The target was the type VI secretion system protein ImpK from Achromobacter.

Target sequence: MTQAVRAGADPDLFLHTPMLDETLLHLAVLDRHARLGPLHAWRARCVALMAEVDGALLARNVTPEQAHRLRLSHALLLDDATLASCPEPMRKEWQDATLCRIELGEPDAADVVLAHLDALARHPDRGGAWLNWYARLFAAGLLRRRPDAIQRCRQVNERLREAWPWACGEEQGSD

Starting minibinder sequence: MPDFEADVRRLRGYIRRARALGLPHLANAIASFILSRNLYYAGLPRWPRVKRELIALVEEAER

Structure prediction before any mutation:
Amino acid sequence: MTQAVRAGADPDLFLHTPMLDETLLHLAVLDRHARLGPLHAWRARCVALMAEVDGALLARNVTPEQAHRLRLSHALLLDDATLASCPEPMRKEWQDATLCRIELGEPDAADVVLAHLDALARHPDRGGAWLNWYARLFAAGLLRRRPDAIQRCRQVNERLREAWPWACGEEQGSD
Amino acid sequence: MPDFEADVRRLRGYIRRARALGLPHLANAIASFILSRNLYYAGLPRWPRVKRELIALVEEAER
């Protein structure tokens, strides 16, 4: 028996570690340059961001399952943002070798993440930190191109609104 | 917590400005960032820096 339930139920573990902030800064400039530059350089930068998450997780007492879920959802965000920014030849190259597949061995990352979201939606009283994590990823662009993910994103946002009303003031989309 | 509410209102203004400039990745990054404010990390070294950098990106794009 791992300590997953005890450590994974501690919402402050996620919130104490600023794992996403550097990723957000790198994603924020994708519009301004209109391109990623050489794809291999962008891949190296993504791998470095993933290594930063790994380092943050090593400093915490999270279960292997929780660590894998964090790594996978973060890498999926990077893959989604990259695919949204790439012109067609580079997009196909990235699709054939996503970070989730190559770095984490998970060819079905979106389905794995959606299954976790379904579980969180059924039992939201235990997943406050996870709901906040996924709300931040969805806001940053996770899974925007999947219609079935839109429903699950709404469920996450509704639960976050119930748990942290101040975070959700107006709707988080555009006006 | 009035300071946090004012920060959120201000940052939502930057989201709208980024969208008006056609910069969806920048807007998405700011939208994601404001959700971390509710996590009891008063004084986190990265919050003020990341806020300033995101704001600066919008302001640079407007110039």
């Amino acid at each position: 028996m791992t300590q997953a339930v005890r450590a994974g139920a501690d919402p402050d573990l996620f919130l104490h570690t600023p794992m996403l902030d550097e990723t957000l800064l790198h994603l924020a400039v994708l519009d301004r340059h209109a391109r990623l530059g050489p794809l291999h350089a962008w891949r190296a930068r993504c791998v470095a961001l993933m290594a930063e998450v790994d380092g943050a997780l090593l400093a915490r007492n999270v279960t292997p399952e929780q660590a894998h879920r964090l790594r996978l959802s973060h890498a999926l965000l990077l893959d989604d943002a990259t695919l949204a920014s790439c012109p067609e030849p580079m997009r196909k190259e990235w699709q054939d070798a996503t970070l989730c597949r190559i770095e984490l061995g998970e060819p079905d990352a979106a389905d794995v993440v959606l299954a976790h979201l379904d579980a969180l939606a059924r039992h939201p009283d235990r997943g406050g930190a996870w709901l906040n994590w996924y709300a931040r990823l969805f806001a940053a662009g996770l899974l925007r191109r999947r219609p079935d993910a839109i429903q699950r994103c709404r469920q996450v946002n509704e639960r976050l609104r119930e748990a942290w009303p101040w975070a959700c003031g107006e709707e988080q989309g555009s006006d | 917590m009035p300071d946090f509410e004012a920060d959120v209102r201000r940052l939502r203004g930057y989201i709208r400005r980024a969208r008006a400039l056609g910069l969806p990745h920048l807007a998405n990054a700011i939208a994601s960032f404001i959700l971390s404010r509710n996590l009891y990390y008063a004084g986190l070294p990265r919050w003020p820096r990341v806020k300033r950098e995101l704001i600066a990106l919008v302001e640079e794009a407007e110039r």

All structures and outcomes described here were computed with a structural model, and although plausible, they have not been verified by measurement.

## Design 1

Glu5Asp + Arg12Tyr + Ser32Asp was predicted to destabilize the complex severely relative to the starting design. No reliable binding arrangement emerged. Binder Ser32, in helix 2, had nestled among target Leu24, Arg136, Ala139 and Ala140, hydrogen-bonding to the Arg136 backbone. Burying a carboxylate there would probably be costly, although the loss of binder Arg12, which had rested against target Glu170, may also have mattered.

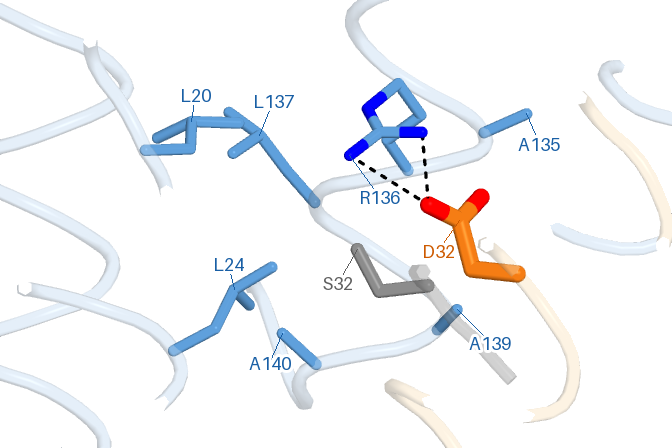
Ser32Asp beside target Leu24, Arg136, Ala139 and Ala140, with the old side chain in gray, the new one in orange and target residues in blue. Throughout, dashed lines are the polar contacts of just the one model drawn; a bond that most other predictions lack is treated as absent in the text.

## Design 2

Ser32Gly + Asn38Thr was inferior by the score, leaving the starting design as the running best. With no side chain, binder Gly32 only grazed target Leu24 and Ala139, and the hydrogen bond was gone. Binder position 38 stayed marginal to the interface. The emptied pocket seems the likelier cause, and a new salt bridge from binder Arg37 to target Asp21 did not compensate.

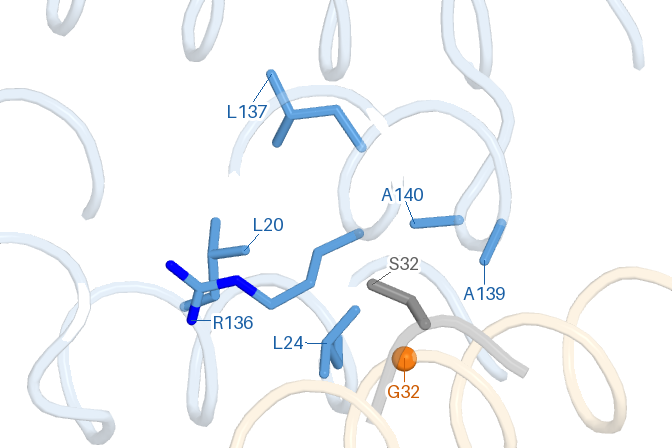
Ser32Gly with target Leu24, Arg136, Ala139 and Ala140.

## Design 3

Asn38His + Leu54Phe was predicted to stabilize the complex and became the running best. In binder helix 3, His38 lay against target His16 and Trp164, where asparagine had made only glancing contacts. In helix 4, Phe54 covered target Leu24, Leu25 and Ala28, whereas leucine had reached Leu25 alone. Binder Ser32 also gained a backbone hydrogen bond to target Arg136. Both rings plausibly buried more surface, though their contributions could not be separated.

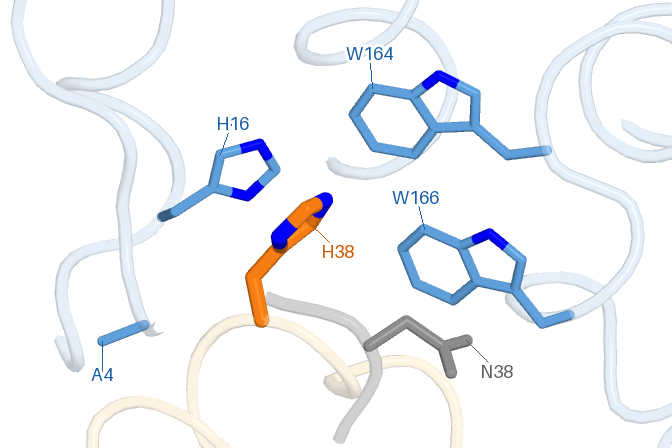
Asn38His near target His16, Trp164 and Trp166, with the old binder overlaid on the new pose.

## Design 4

Arg12Asn + Leu44Glu + Glu53Lys was superior by the score, and all three substitutions were carried forward into the running best. Binder position 12, in helix 1, gave up its contact with target Glu170 and a salt bridge to Glu171. The binder's loop residue Glu44 still touched target Pro18, and Lys53 still lay on target Leu25. These contacts did not explain the gain, but they suggested that the salt bridge was dispensable.

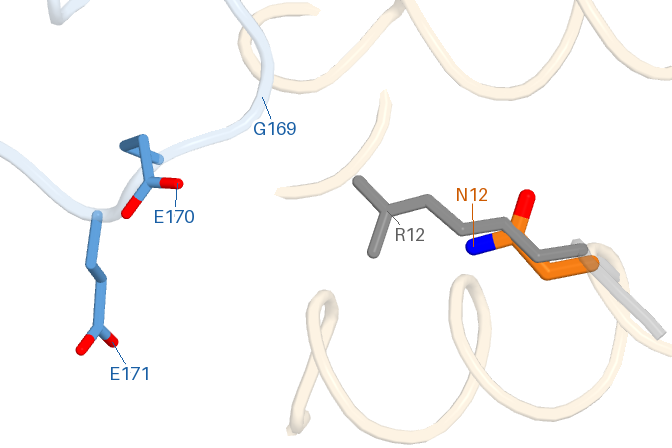
Arg12Asn with target Gly169, Glu170 and Glu171.

## Design 5

Arg37His + Lys53Glu scored as inferior to the running best. Binder Arg37 had reached from helix 3 to target Gly169, but histidine found no lasting partner. Restoring glutamate at binder position 53 preserved the contact with target Leu25, while placing negative charge on the helix that faced target Asp21 and Glu22. Either the shorter reach or the charge reversal could have been responsible.

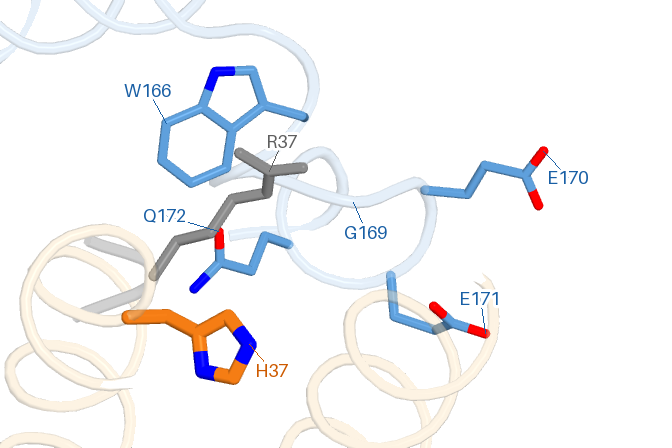
Arg37His with target Trp166, Gly169 and Glu170.

## Design 6

A large destabilization of the complex was predicted for Asn28Tyr + Leu35Phe. The model could not place this binder with confidence. In the running best, both positions lay along helix 2, Asn28 against target Ala140 and Leu35 against target Ala135 and Arg136, with its backbone hydrogen-bonded to target Asn132. Alanine-lined surfaces let a helix approach closely, and there may have been no room for the aromatic rings.

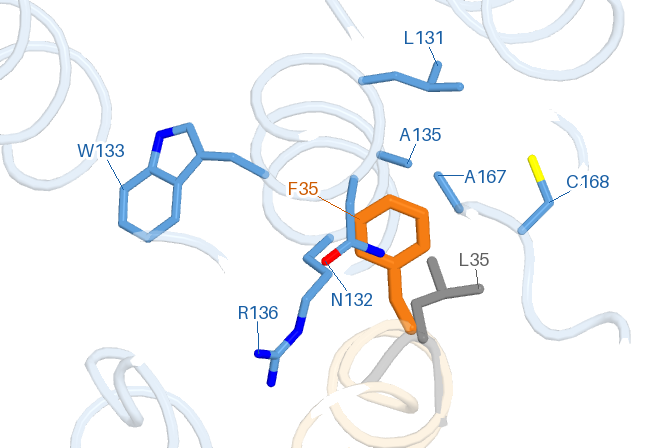
Leu35Phe, overlaid on the earlier pose, with target Asn132, Ala135 and Arg136.

## Design 7

Leu35Pro + Leu39Met was far inferior by the score. The binder shifted, and Pro35 merely brushed target residues 168 to 170. Binder position 39 left target His16 and Pro18 for Trp166 and Ala167, while binder Ser32 lost its hydrogen bond to the target Arg136 backbone. Proline lacks an amide hydrogen and may have distorted the end of helix 2, dislodging its neighbors.

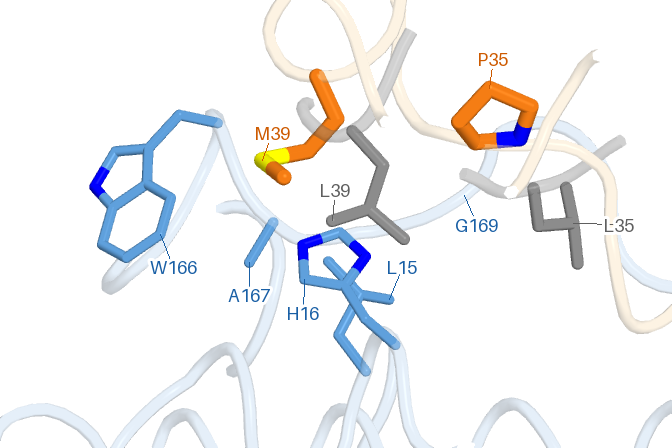
Leu39Met + Leu35Pro near target His16, Trp166 and Gly169, with the old binder overlaid on the new pose.

## Design 8

Phe4Trp + Ala61Ser left the predicted stability essentially unchanged and was not retained. Neither aromatic residue at binder position 4, in helix 1, engaged the target steadily. Near the end of helix 4, binder Ser61 formed a hydrogen bond to target Arg32, which alanine had only skimmed. Such a peripheral bond may gain little, since it replaces bonds to water.

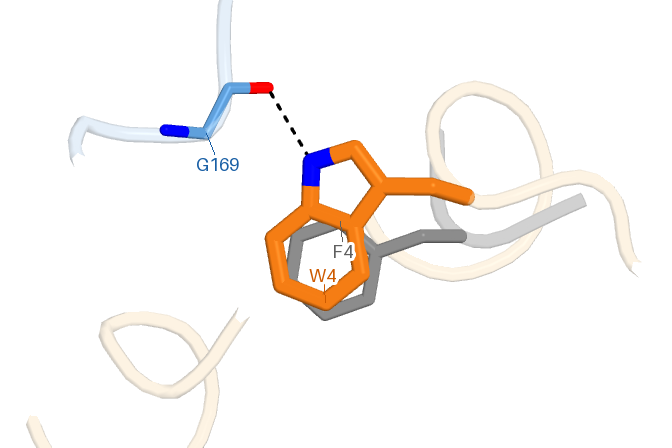
Phe4Trp with target Gly169.

## Design 9

Leu35Arg + Val50Ala + Lys53Glu was predicted to destabilize the complex greatly. The binder moved, and none of the three new residues held a steady target contact. Arginine at position 35 would have brought positive charge up against target Arg136, and alanine at position 50 offered less surface to target Asp21 and Leu25. Disturbing helices 2 and 4 together probably loosened the whole fit.

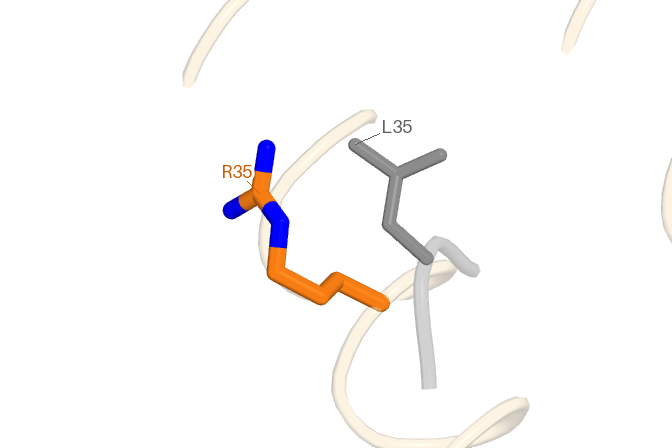
Leu35Arg, with the old binder overlaid on the new pose and no target residue near enough to be drawn.

## Design 10

By the score, Asn28Phe + Phe33Glu + Arg37Gln was markedly inferior to the running best. No dependable pose was found. Binder position 28 again carried a ring opposite target Ala140, and the arginine that had reached target Gly169 was gone. Binder Phe33 had only lightly touched target Asp21, Leu24 and Arg136, but glutamate there may have been repelled by Asp21 or disrupted the binder's own packing.

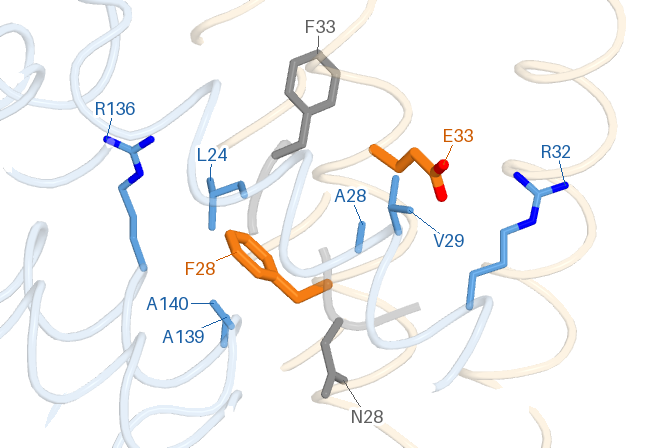
Asn28Phe + Phe33Glu with target Leu24, Arg136, Ala139 and Ala140.

## Design 11

Ser32Ala + Leu35Met + Glu44Pro was predicted to destabilize the complex. Binder Ala32 occupied the same pocket as serine without its hydrogen bonds, and Met35 kept the leucine's contacts while adding target Gly169. Pro44 no longer touched target Pro18. The binder shifted, separating its His38 from target His16 and its Val50 from target Leu25. The missing hydroxyl and the altered loop were both plausible causes.

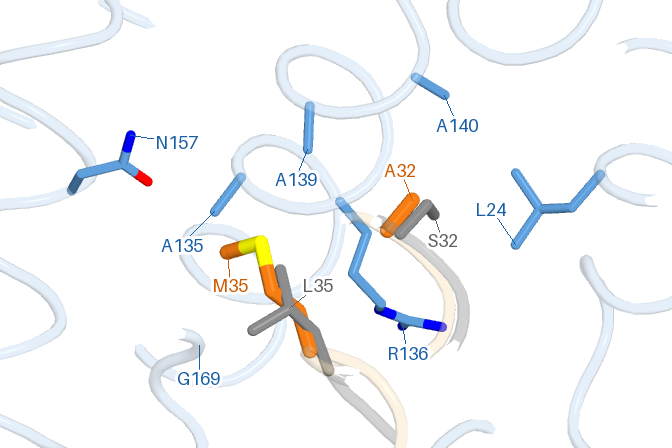
Leu35Met + Ser32Ala with target Leu24, Ala135, Arg136 and Gly169.

## Design 12

His25Asp + Ser32Ile + Leu35Ala proved far inferior by the score. Its position on the target could not be resolved. Binder His25, early in helix 2, had lain against target Leu30 and Asp31, hydrogen-bonding to Ser85 and, through its backbone, to Asp31. Aspartate there would face a like charge. Isoleucine probably crowded the serine's pocket, and alanine would cover less of target Ala135 and Arg136.

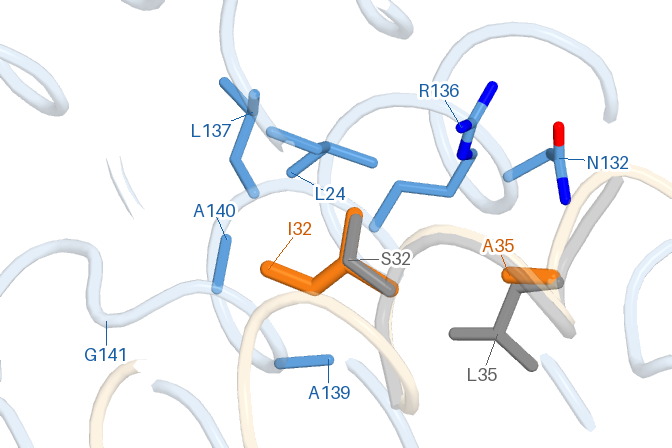
Ser32Ile + Leu35Ala, overlaid on the earlier pose, with target Leu24, Asn132, Arg136 and Ala140.

## Design 13

With Phe33Tyr + Val50Leu, the complex was predicted to be much less stable. Binder Leu50 met target Asp21 and Leu25 just as valine had, and Tyr33 kept only a faint contact with target Leu24. So small a change in contacts did not account for the loss, although the added hydroxyl or the longer aliphatic side chain may have strained a tight fit.

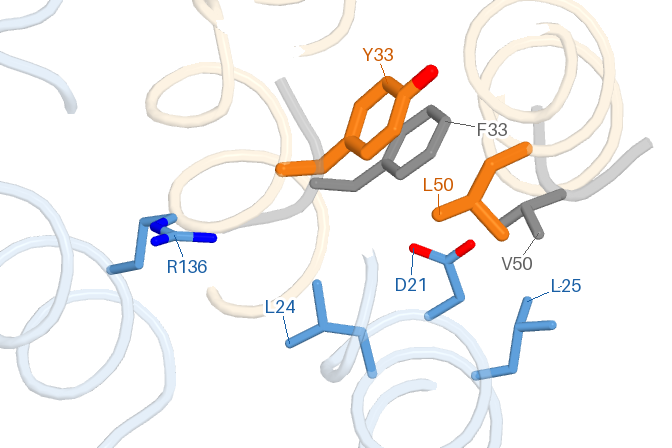
Val50Leu + Phe33Tyr with target Asp21, Leu24, Leu25 and Arg136.

## Design 14

Ala29Leu + Arg46Lys was predicted to destabilize the complex substantially. Binder Ala29 had sat against target Leu24 and Ala28, and leucine additionally reached Leu27 and Ala140. However, the binder shifted, and its Leu23 and His25 lost contacts with target Leu30 and Asp31. Binder Lys46 exchanged packing on target Pro18 for a salt bridge to Glu52. The larger residue at position 29 probably acted as a wedge, gaining local contacts at its neighbors' expense.

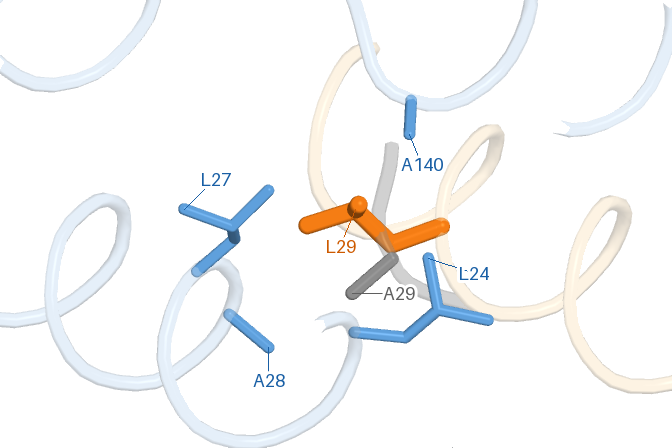
Ala29Leu with target Leu24, Leu27, Ala28 and Ala140.

## Design 15

The score placed Phe33Tyr + Leu35Gln + Leu39Phe as greatly inferior to the running best. Binder Gln35 retained the leucine's contacts, Tyr33 settled against target Leu24, and Phe39 added target Thr17 to His16 and Pro18. The contacts therefore offered no clear explanation. Partly burying the glutamine amide may have been unfavorable, and Phe33Tyr had also been part of the large loss in design 13.

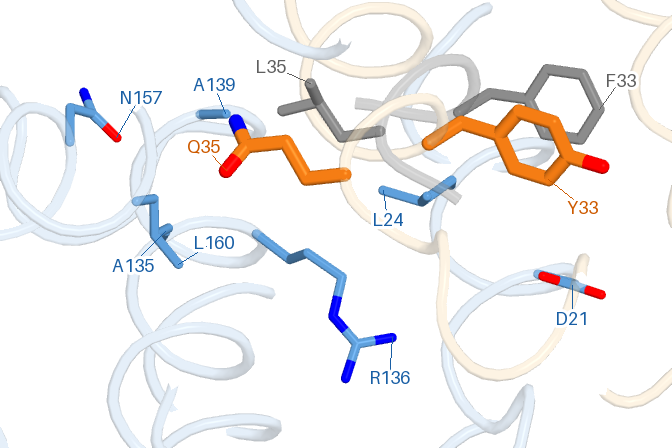
Leu35Gln + Phe33Tyr with target Asp21, Leu24, Ala135 and Arg136.

## Design 16

Leu23Lys + Ala29Ile + Leu35Glu was predicted to destabilize the complex strongly. In a shifted pose, binder Lys23 engaged target Arg32 instead of Asp31, and Glu35 abandoned the leucine's site for a salt bridge with target Arg161. Ile29 spread onto target Leu27 and Ala140, while binder His25 lost target Leu30 and Ser85. The resemblance to design 14 suggested that bulk at position 29 displaced helix 2.

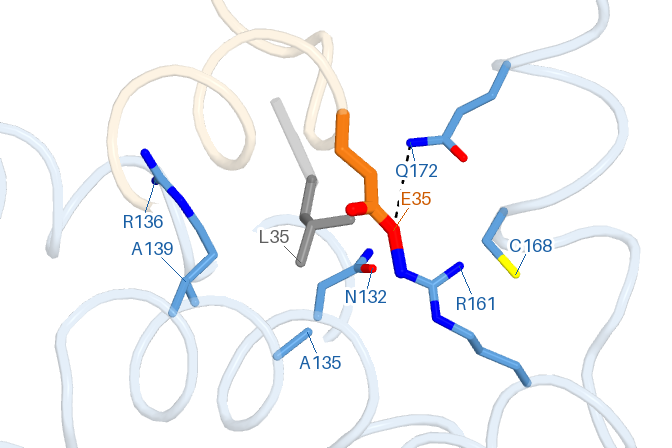
Leu35Glu with target Asn132, Ala135, Arg136 and Arg161.

## Design 17

Phe4Asn + Leu39Pro was inferior by the score. Binder position 4 remained away from the target. Pro39 touched target Trp166 in place of His16 and Pro18, and the adjacent binder His38 lost His16 as well. Proline may have reshaped helix 3, although removing Phe4 could also have weakened the binder's fold.

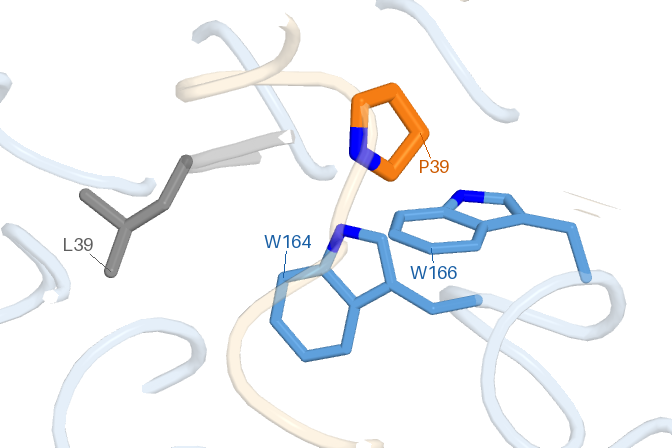
Leu39Pro near target Trp164 and Trp166, with the old binder overlaid on the new pose.

## Design 18

For Arg46Leu + Val50Ala, the prediction was a pronounced destabilization of the complex. Binder Leu46 still rested on target Pro18, but Ala50 lost target Leu25 and scarcely reached Asp21. Binder His38 also parted from target His16, and binder Leu39 and Glu44 from Pro18. Valine may have been needed to seat helix 4 and support the neighboring contacts, though losing the arginine's charge could have contributed.

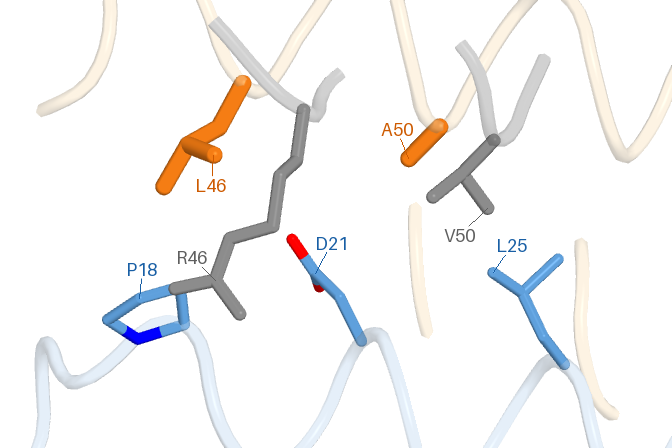
Val50Ala + Arg46Leu with target Pro18, Asp21 and Leu25.

## Design 19

Asn28Tyr + Ser32Tyr + Ser36Trp was vastly inferior by the score. No credible complex was obtained. Three large rings replaced small binder residues facing the target helix that bears Arg136, Ala139 and Ala140. Ser36 had only grazed Arg136, but Asn28 and Ser32 had fitted closely, so steric exclusion was the likeliest explanation.

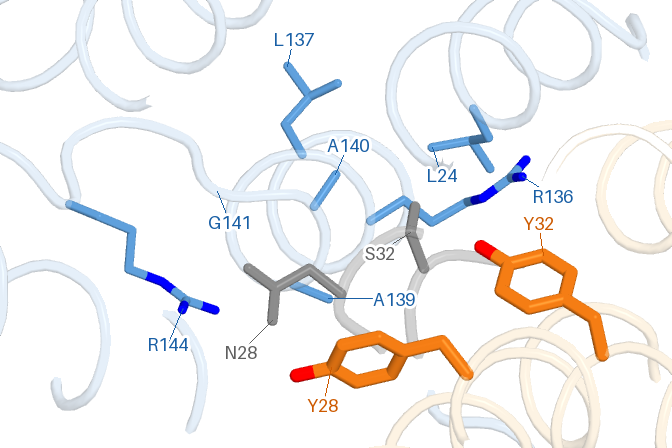
Ser32Tyr + Asn28Tyr, overlaid on the earlier pose, with target Leu24, Arg136, Ala139 and Ala140.

## What the predictions favored

The best design overall was design 4, which carried Arg12Asn + Asn38His + Leu44Glu + Glu53Lys + Leu54Phe. It was far superior to the starting design by the score, and its interface was predicted with confidence.

Final sequence: MPDFEADVRRLNGYIRRARALGLPHLANAIASFILSRHLYYAGEPRWPRVKRKFIALVEEAER

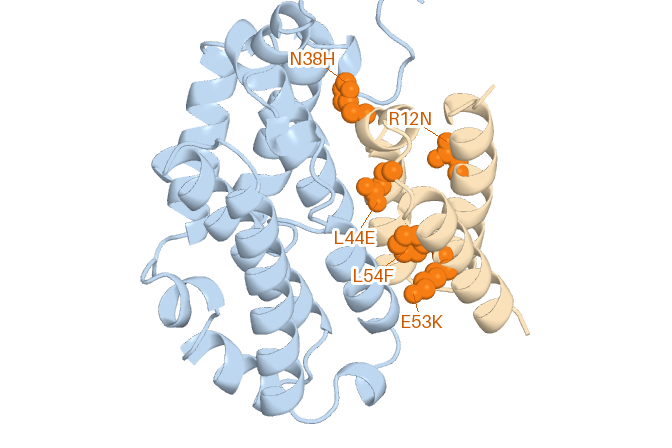
The final complex, with the target in pale blue, the binder in pale orange and the side chains that differ from the start as orange spheres.

The predictions favored a closely seated binder helix 2, although substitutions always came in groups and single-position preferences remain inferences. Along that helix they favored His25 to hydrogen-bond with target Asp31 and Ser85, compact residues at 28 and 29, and a small hydroxyl side chain at 32 to bond with the target Arg136 backbone. Leucine at 35 suited the surface of target Ala135 and Arg136, and every design replacing Ser32 or Leu35 scored lower.

On helix 4, they favored valine at 50 and phenylalanine at 54 over the nonpolar patch of target Leu24, Leu25 and Ala28, with binder Arg49 paired to target Glu22 and Lys53 lying on Leu25. On helix 3, His38 and Leu39 covered target His16, with histidine also reaching Trp166 and leucine Pro18. Helix 1 needed no steady target contact.

The predictions disfavored bulk at binder positions 28, 29 and 32, charge at 32 or 35, proline at 35 or 39, and replacement of Phe33 or Val50. Added contacts and salt bridges did not make up for a shifted binder, whereas larger side chains were favored at 38 and 54, where they extended an existing fit.